# Designing a nanobody against a transposase-like protein

The target is a transposase IS200-like domain-containing protein from the DPANN group.

Target sequence: METKYKHYRNSVGNGLRNVQITTKCRYRMMRKERIATYCKVSIEEACKKHKIEIVILKVLPEHSHLMVDIPRTMSDSKLMQILKGLSAFILFRLCPNLRKRYPKGHFWSDGYFCEGVGVNDFEKVYNYIEKQEEHHGLA

Starting nanobody sequence: QWQLVESGGGLVQAGGSLRLSCTASGFTVSDYLMGWYRQTAGNEREWVAFILRSGRTNYADSVKGRFTISRDNAKNTVYLQMNSLKPEDTAVYYCAARDSSSSVFSWGQGTPVTVSS

Computed backbone of the complex, before any changes:
Amino acid sequence: METKYKHYRNSVGNGLRNVQITTKCRYRMMRKERIATYCKVSIEEACKKHKIEIVILKVLPEHSHLMVDIPRTMSDSKLMQILKGLSAFILFRLCPNLRKRYPKGHFWSDGYFCEGVGVNDFEKVYNYIEKQEEHHGLA
Amino acid sequence: QWQLVESGGGLVQAGGSLRLSCTASGFTVSDYLMGWYRQTAGNEREWVAFILRSGRTNYADSVKGRFTISRDNAKNTVYLQMNSLKPEDTAVYYCAARDSSSSVFSWGQGTPVTVSS
Repeated sequence: METKYKHYRNSVGNGLRNVQITTKCRYRMMRKERIATYCKVSIEEACKKHKIEIVILKVLPEHSHLMVDIPRTMSDSKLMQILKGLSAFILFRLCPNLRKRYPKGHFWSDGYFCEGVGVNDFEKVYNYIEKQEEHHGLA
Repeated sequence: QWQLVESGGGLVQAGGSLRLSCTASGFTVSDYLMGWYRQTAGNEREWVAFILRSGRTNYADSVKGRFTISRDNAKNTVYLQMNSLKPEDTAVYYCAARDSSSSVFSWGQGTPVTVSS
């Protein structure tokens, strides 16, 4: 397993990930610009703490879509723990009133999308994320 | 304050080469995602190449294999080596610095490149 897995990872060879996370119950909490800003800052801070480089980040009313470059030693599962778990922890510290809507502390839904971005797919993924309209139609 | 200064643009025949330079002052280029963009008249700026803080490079499909982005941290400078130039590469080329929010916080003034057939 590990020798075969390392061989494939080395051959595909990059840390780029195309990621989407969605709010619990698809609440459109991030249609409000102030909440969207807190979410953006919380994701950025979580990534900074773990040396995850954000290539592009869009915060939409009910989900966030981003491309990140992760350290070579980081698993996809660890990445998602940071993006969902740590960012939510930071978000509730920045905006405690959100606990009224999320009393169990689960801002993000359990499901997510996370796929590697091949060297030949960077432009396609980047441009797709860049063209998405944030809440109120402007980036 | 925070500045980016491009140089190296000019007129070149198709098939030729140019090397663009972008020197930063007020910040360290290796602390940011650095990029080159280009703009033709009547169109939006389009990205051309990125160099990530990790050193990983990424290119638009239209320039892969012909353009190379690099940086020299000792000179606080980012380069774009442009080989096998085509007339459709004619544009004003801009250097940009992006922070972790993926927003451009500093643009250069632009350096024009004209590729004649």

All structures and effects on binding described here come from computational prediction, not from laboratory measurement.

## The CDR loops around target Glu53 and Val55

Binder Leu33, in CDR1, rests against target Val55. Is changing Leu33 to Phe a gain, a loss or a wash?

Result: A predicted wash. The ring also meets Val55, so its extra bulk seems to add little.

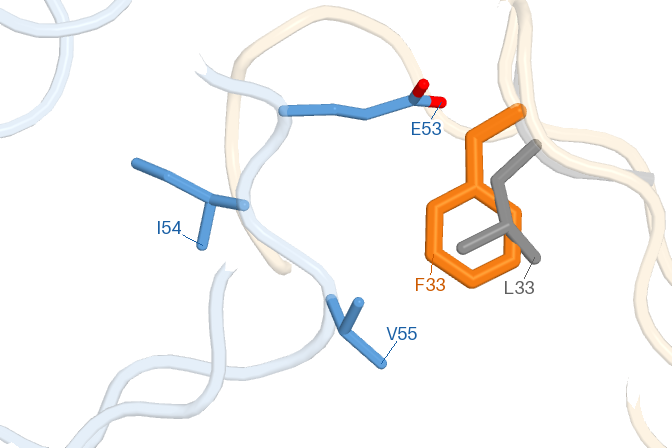
Leu33 to Phe beside target Val55, with the old side chain gray, the new one orange and target residues blue. In every panel, a dashed line is a polar contact in that particular model; the description keeps to bonds found in a majority of the models.

Binder Arg53, in CDR2, forms a salt bridge and a backbone hydrogen bond with target Glu53. Should Arg53 to Tyr bind worse than the parent sequence, the best design so far?

Result: Yes, far worse in the prediction, with no reliable placement of the binder. A bulky, neutral ring probably suits this acidic spot poorly.

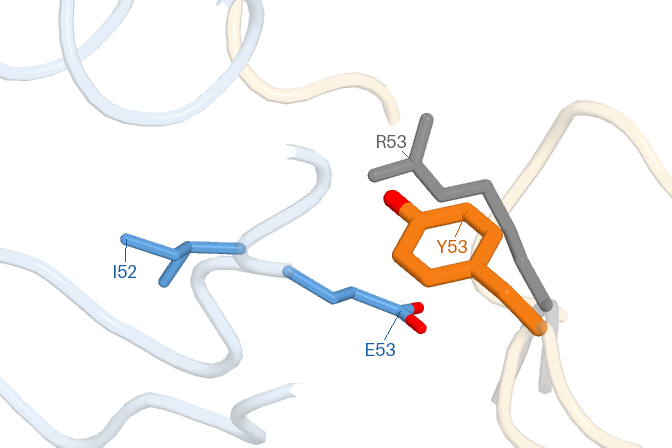
Arg53 to Tyr, overlaid on the earlier pose, near target Ile52 and Glu53.

Binder Phe50 lies against target Phe122 and Tyr126. What does Phe50 to Arg do to recognition?

Result: Predicted recognition looks essentially the same. The binder shifts, and Arg50 touches target Phe122 and hydrogen-bonds to the Val119 backbone. New contacts, including binder Tyr37 with target Glu123, may offset lost aromatic packing.

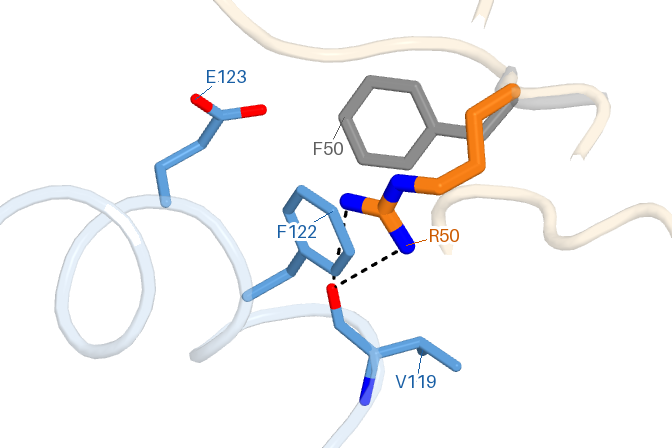
Phe50 to Arg near target Val119 and Phe122, with the old binder overlaid on the new pose.

In CDR3, binder Ser101 grazes target Lys40 and Glu44, while binder Ser103 grazes only Lys40. Should Ser101 to Asn with Ser103 to Gln keep, gain or lose binding?

Result: The candidate is expected to keep it. Asn101 reaches target Lys48 and Gln103 meets target Ile56 and Leu57, but losses at binder Leu33 and Trp47 may cancel the benefit.

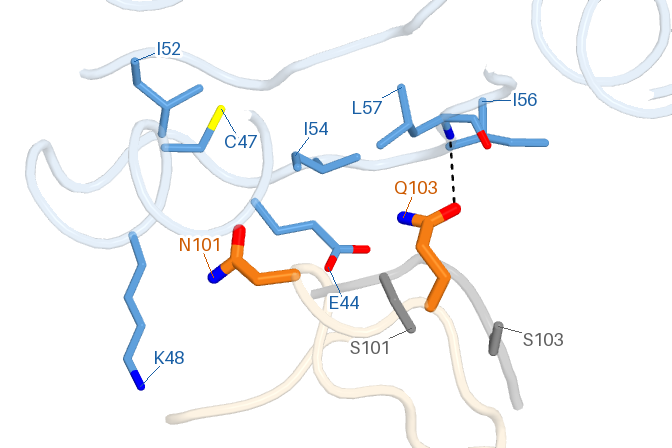
Ser101 to Asn and Ser103 to Gln near target Lys48, Ile56 and Leu57.

Binder Leu33 touches target Val55, and binder Ser101 skims target Lys40 and Glu44. How does Leu33 to Lys with Ser101 to Met alter recognition?

Result: Predicted recognition worsens. Lys33 hydrogen-bonds to the target Val55 backbone, and Met101 lies along target Lys40, Val41 and Glu44. Partly burying a charge could be costly, though neither change is isolated.

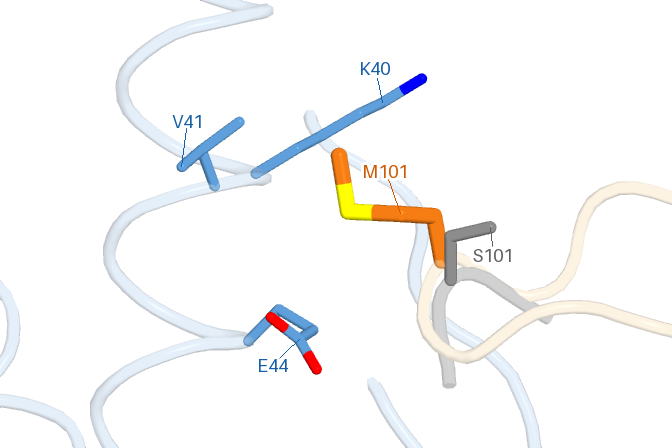
Ser101 to Met beside target Lys40, Val41 and Glu44.

## CDR2 and target Asp69

Binder Arg56 touches target Asn14 and Leu16 and forms a salt bridge with Asp69. Is Arg56 to Leu a gain, a loss or a wash?

Result: A computed wash. Leucine keeps only the Leu16 contact, suggesting that this salt bridge is dispensable.

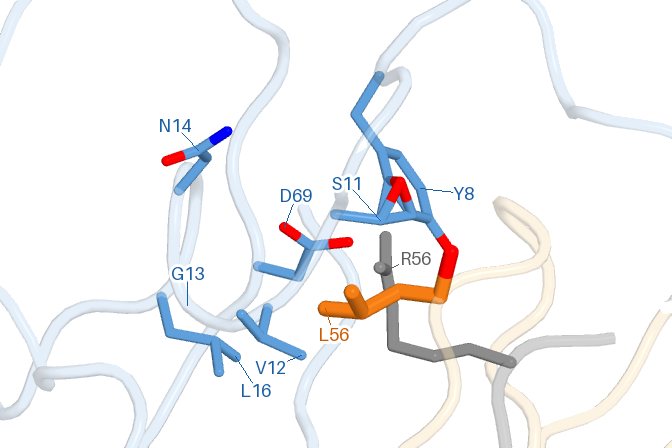
Arg56 to Leu near target Asn14, Leu16 and Asp69.

Binder Ser54 hydrogen-bonds to target Asp69. Should Ser54 to Arg bind worse than the parent sequence?

Result: No, it is predicted to bind far better, and it replaces the starting design as the parent sequence. Arg54 forms a salt bridge with target Asp69 and hydrogen-bonds to the target backbone at Lys51 and Asp69, while its own backbone bonds to target Glu53. Length and positive charge probably both help on this acidic patch.

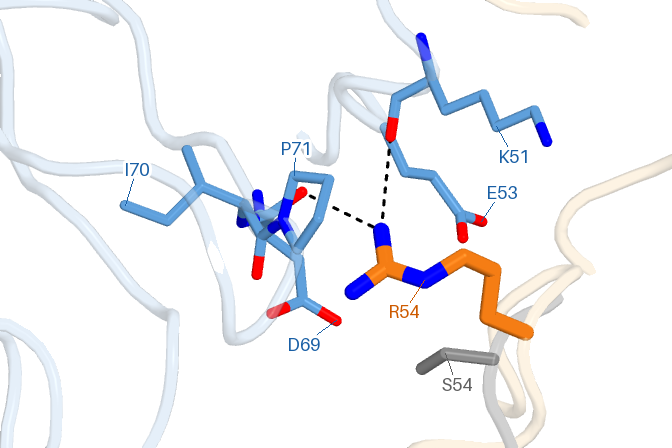
Ser54 to Arg among target Lys51, Glu53 and Asp69.

Binder Arg53 and Arg56 form salt bridges with target Glu53 and Asp69, respectively. What effect does Arg53 to Asn with Arg56 to Tyr have on recognition?

Result: Modelled recognition suffers greatly. Asn53 still touches target Glu53 and Tyr56 meets target Leu16, but both bridges disappear. Removing two positive charges here may be too much.

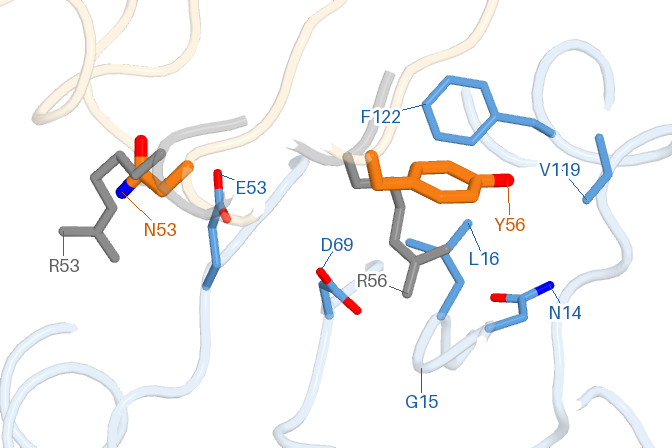
Arg53 to Asn and Arg56 to Tyr near target Leu16, Glu53 and Asp69.

Binder Phe50 contacts target Phe122 and Tyr126, and binder Leu52 nestles against target Glu53, Val55 and Asp69. Should Phe50 to Gln with Leu52 to Ile keep, gain or lose binding?

Result: A large loss is predicted, and no dependable pose emerges. Removing the ring while altering its neighbour's branching may disrupt packing.

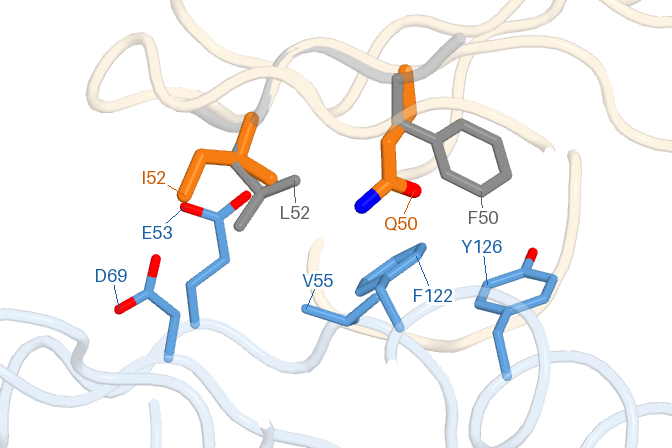
Phe50 to Gln and Leu52 to Ile with target Val55, Phe122 and Tyr126.

Binder Arg56 spans target Asn14, Leu16 and Asp69, while binder Asn58 touches target Phe122. How does Arg56 to Tyr with Asn58 to Arg alter recognition?

Result: Recognition worsens in the model. Tyr56 touches target Asp69 without a salt bridge, and Arg58 meets target Leu16 and Phe122. Those nonpolar neighbours may suit a charge poorly, but either change could be responsible.

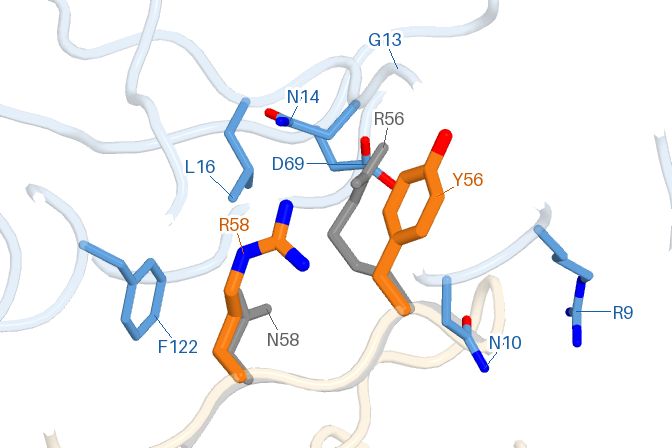
Arg56 to Tyr and Asn58 to Arg near target Leu16, Asp69 and Phe122.

## CDR3 and CDR2 along the target's strands

Binder Ser102 sits against target Ile56. Is Ser102 to Val a gain, a loss or a wash?

Result: A predicted loss. Val102 meets target Lys40 instead, and binder Asp99 approaches target Glu44, where like charges may repel.

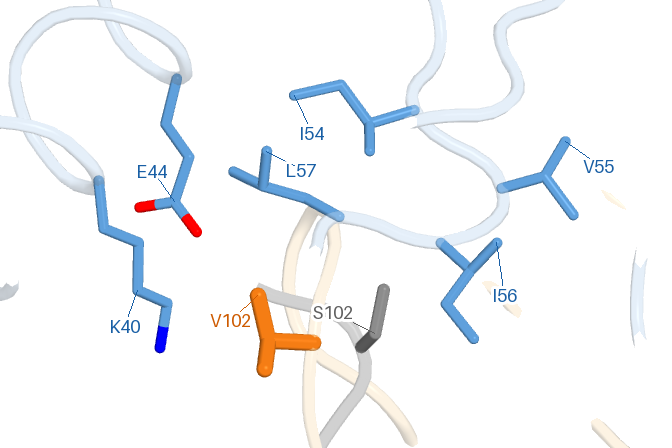
Ser102 to Val near target Lys40, Glu44 and Ile56.

Binder Asn58 touches target Phe122, and binder Ser102 touches target Ile56. Should Asn58 to Leu with Ser102 to Val bind worse than the parent sequence?

Result: No, it is expected to bind better, and both changes carry forward. Leu58 spans target Val55 and Phe122, while Val102 stays on target Ile56. Since the valine alone is unfavourable, the gain probably comes from leucine fitting between nonpolar side chains.

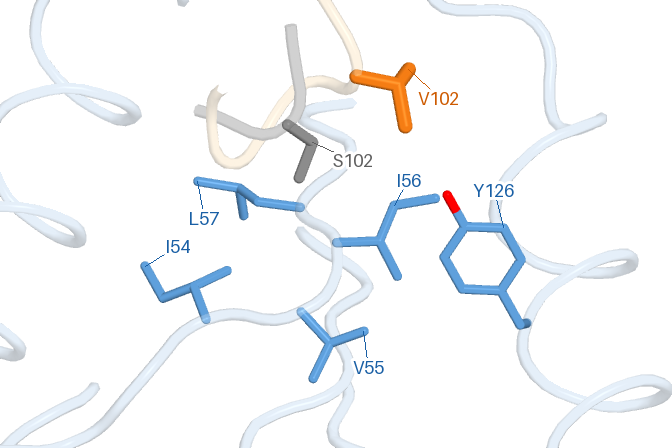
Ser102 to Val beside target Val55, Ile56 and Leu57.

Binder Arg56 contacts target Leu16 and Asp69, and binder Leu58 contacts target Val55 and Phe122. What does Arg56 to Leu with Leu58 to Phe do to recognition?

Result: Predicted recognition suffers. Leu56 only brushes target Asn14 and Asp69. Phe58 keeps target Phe122 but trades Val55 for Leu16, perhaps because a ring fits poorly in leucine's place.

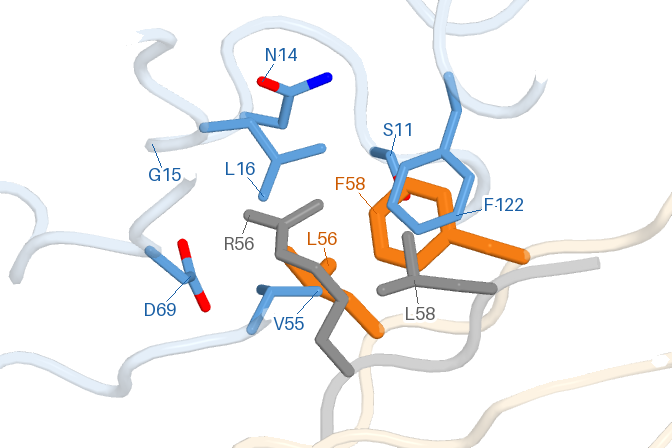
Arg56 to Leu and Leu58 to Phe near target Leu16, Val55 and Phe122.

Binder Arg56 still touches target Leu16 and pairs with Asp69. Should Arg56 to Leu alone keep, gain or lose binding?

Result: It is expected to keep it, and the parent sequence stands. Leu56 retains the Leu16 contact. This points to Phe58 as the source of the preceding loss.

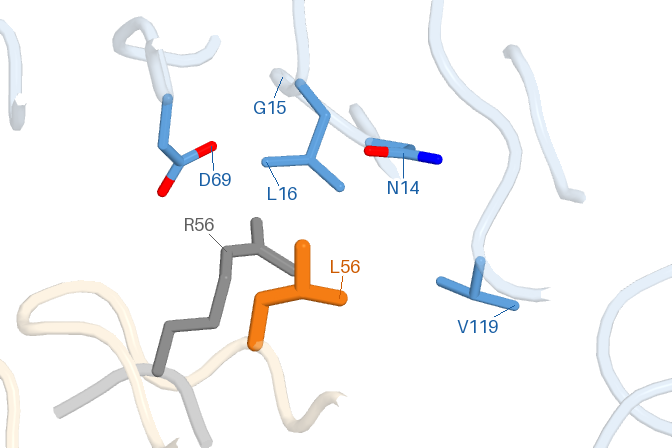
Arg56 to Leu near target Leu16 and Asp69.

The backbone of binder Arg54 bonds to target Glu53, while binder Arg56 contacts target Leu16 and Asp69. How does Arg54 to Ser with Arg56 to Ile alter recognition?

Result: Computed recognition worsens sharply. The binder shifts, Ser54 keeps the backbone bond, and Ile56 scarcely reaches Asp69. The earlier gain from Arg54 suggests that its removal matters, though isoleucine may contribute.

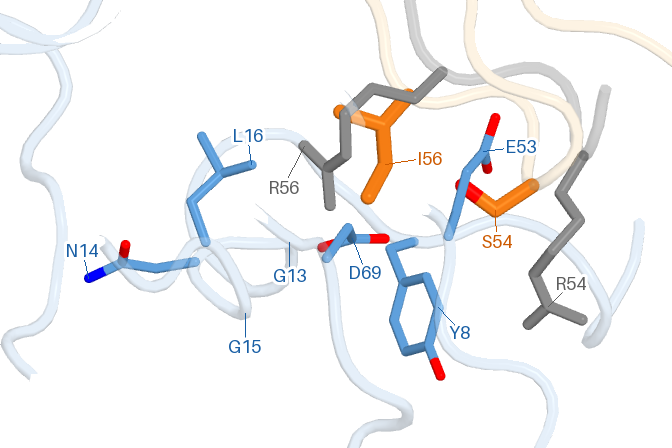
Arg54 to Ser and Arg56 to Ile near target Leu16, Glu53 and Asp69.

Binder Val102 rests on target Ile56, while binder Ser103 has no lasting target contact. Is Val102 to Ser with Ser103 to Thr a gain, a loss or a wash?

Result: A predicted gain, and both changes enter the parent sequence. Ser102 still touches Ile56 and Thr103 finds no steady partner, so their contacts do not explain it. The loop may settle differently, since binder Ser101 now bonds to target Lys58. Elsewhere, binder Lys64 reaches target Val119.

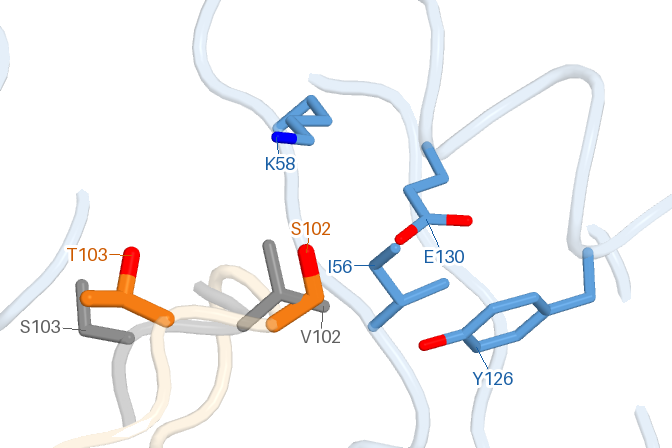
Val102 to Ser and Ser103 to Thr near target Ile56 and Lys58.

## The target's helix and the neighbouring strand

Binder Leu33 grazes target Ile54 and Val55, and binder Phe50 leans on target Tyr126. Should Leu33 to Arg with Phe50 to Asp bind worse than the parent sequence?

Result: Yes, far worse by prediction. The binder shifts, Arg33 bonds to the target Val55 backbone, and Asp50 has no stable contact. Binder Trp47 loses target Glu123, Tyr126 and Asn127, suggesting disrupted packing against the helix.

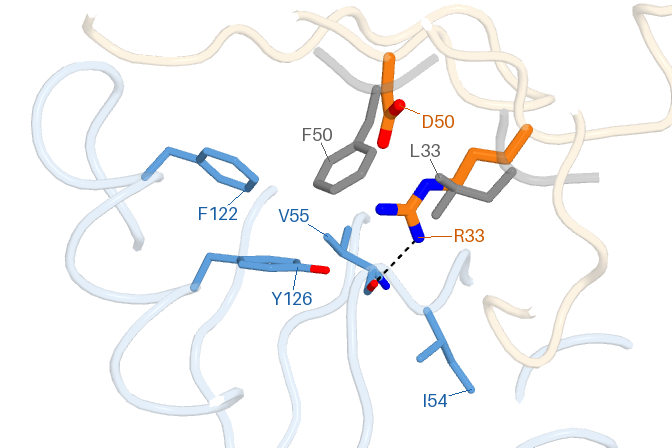
Leu33 to Arg and Phe50 to Asp near target Val55, Phe122 and Tyr126.

Binder Arg53 forms a salt bridge with target Glu53. What effect does Arg53 to Lys have on recognition?

Result: Predicted recognition looks essentially the same, so arginine stays. Lysine keeps the packing and backbone bond without the bridge, so a nearby positive charge may suffice.

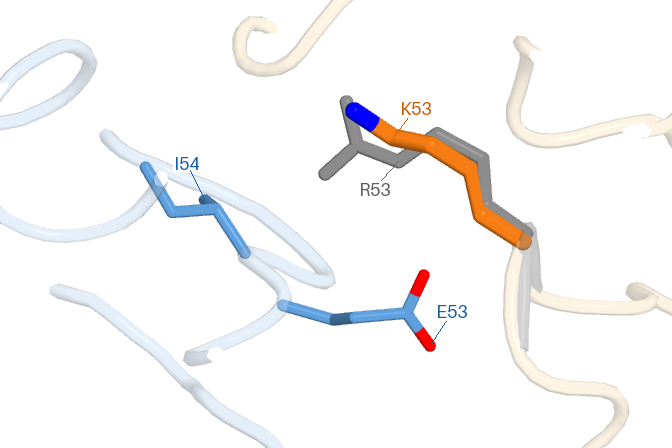
Arg53 to Lys beside target Glu53 and Ile54.

## The whole interface

The best design combines Ser54 to Arg, Asn58 to Leu and Ser103 to Thr, and is predicted to bind far better than the start.

Final sequence: QWQLVESGGGLVQAGGSLRLSCTASGFTVSDYLMGWYRQTAGNEREWVAFILRRGRTLYADSVKGRFTISRDNAKNTVYLQMNSLKPEDTAVYYCAARDSSSTVFSWGQGTPVTVSS

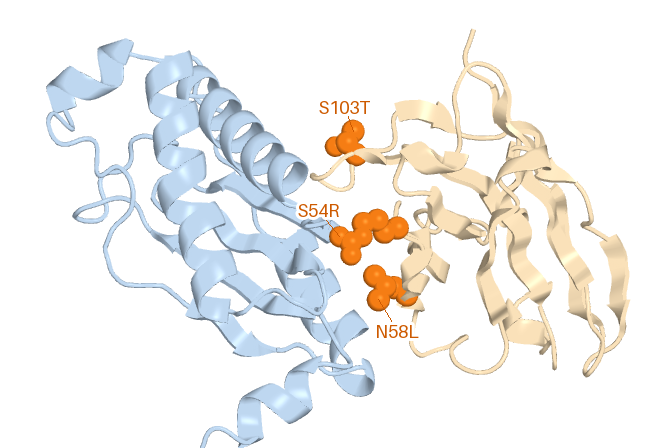
The final complex, with the target pale blue, the binder pale orange and side chains that differ from the start as orange spheres.

The predictions favour long, positive side chains facing the acidic patch of target Glu53 and Asp69: Arg or Lys at binder position 53 and Arg at 54. They also favour binder Leu58 between target Val55 and Phe122. Binder Trp47 and Phe50 cover the target helix and binder Leu52 meets the strands, although Trp47 is never varied and position 50 tolerates Arg. In CDR3, Ser102 with Thr103 is favoured as a pair, while CDR2 position 56 accepts Arg or Leu.

In the binder, the predictions argue against Tyr53, against Phe58 alongside Leu56, and against removing two CDR2 arginines at once. Gln or Asp at position 50 also merits caution, though each appears only with a second change.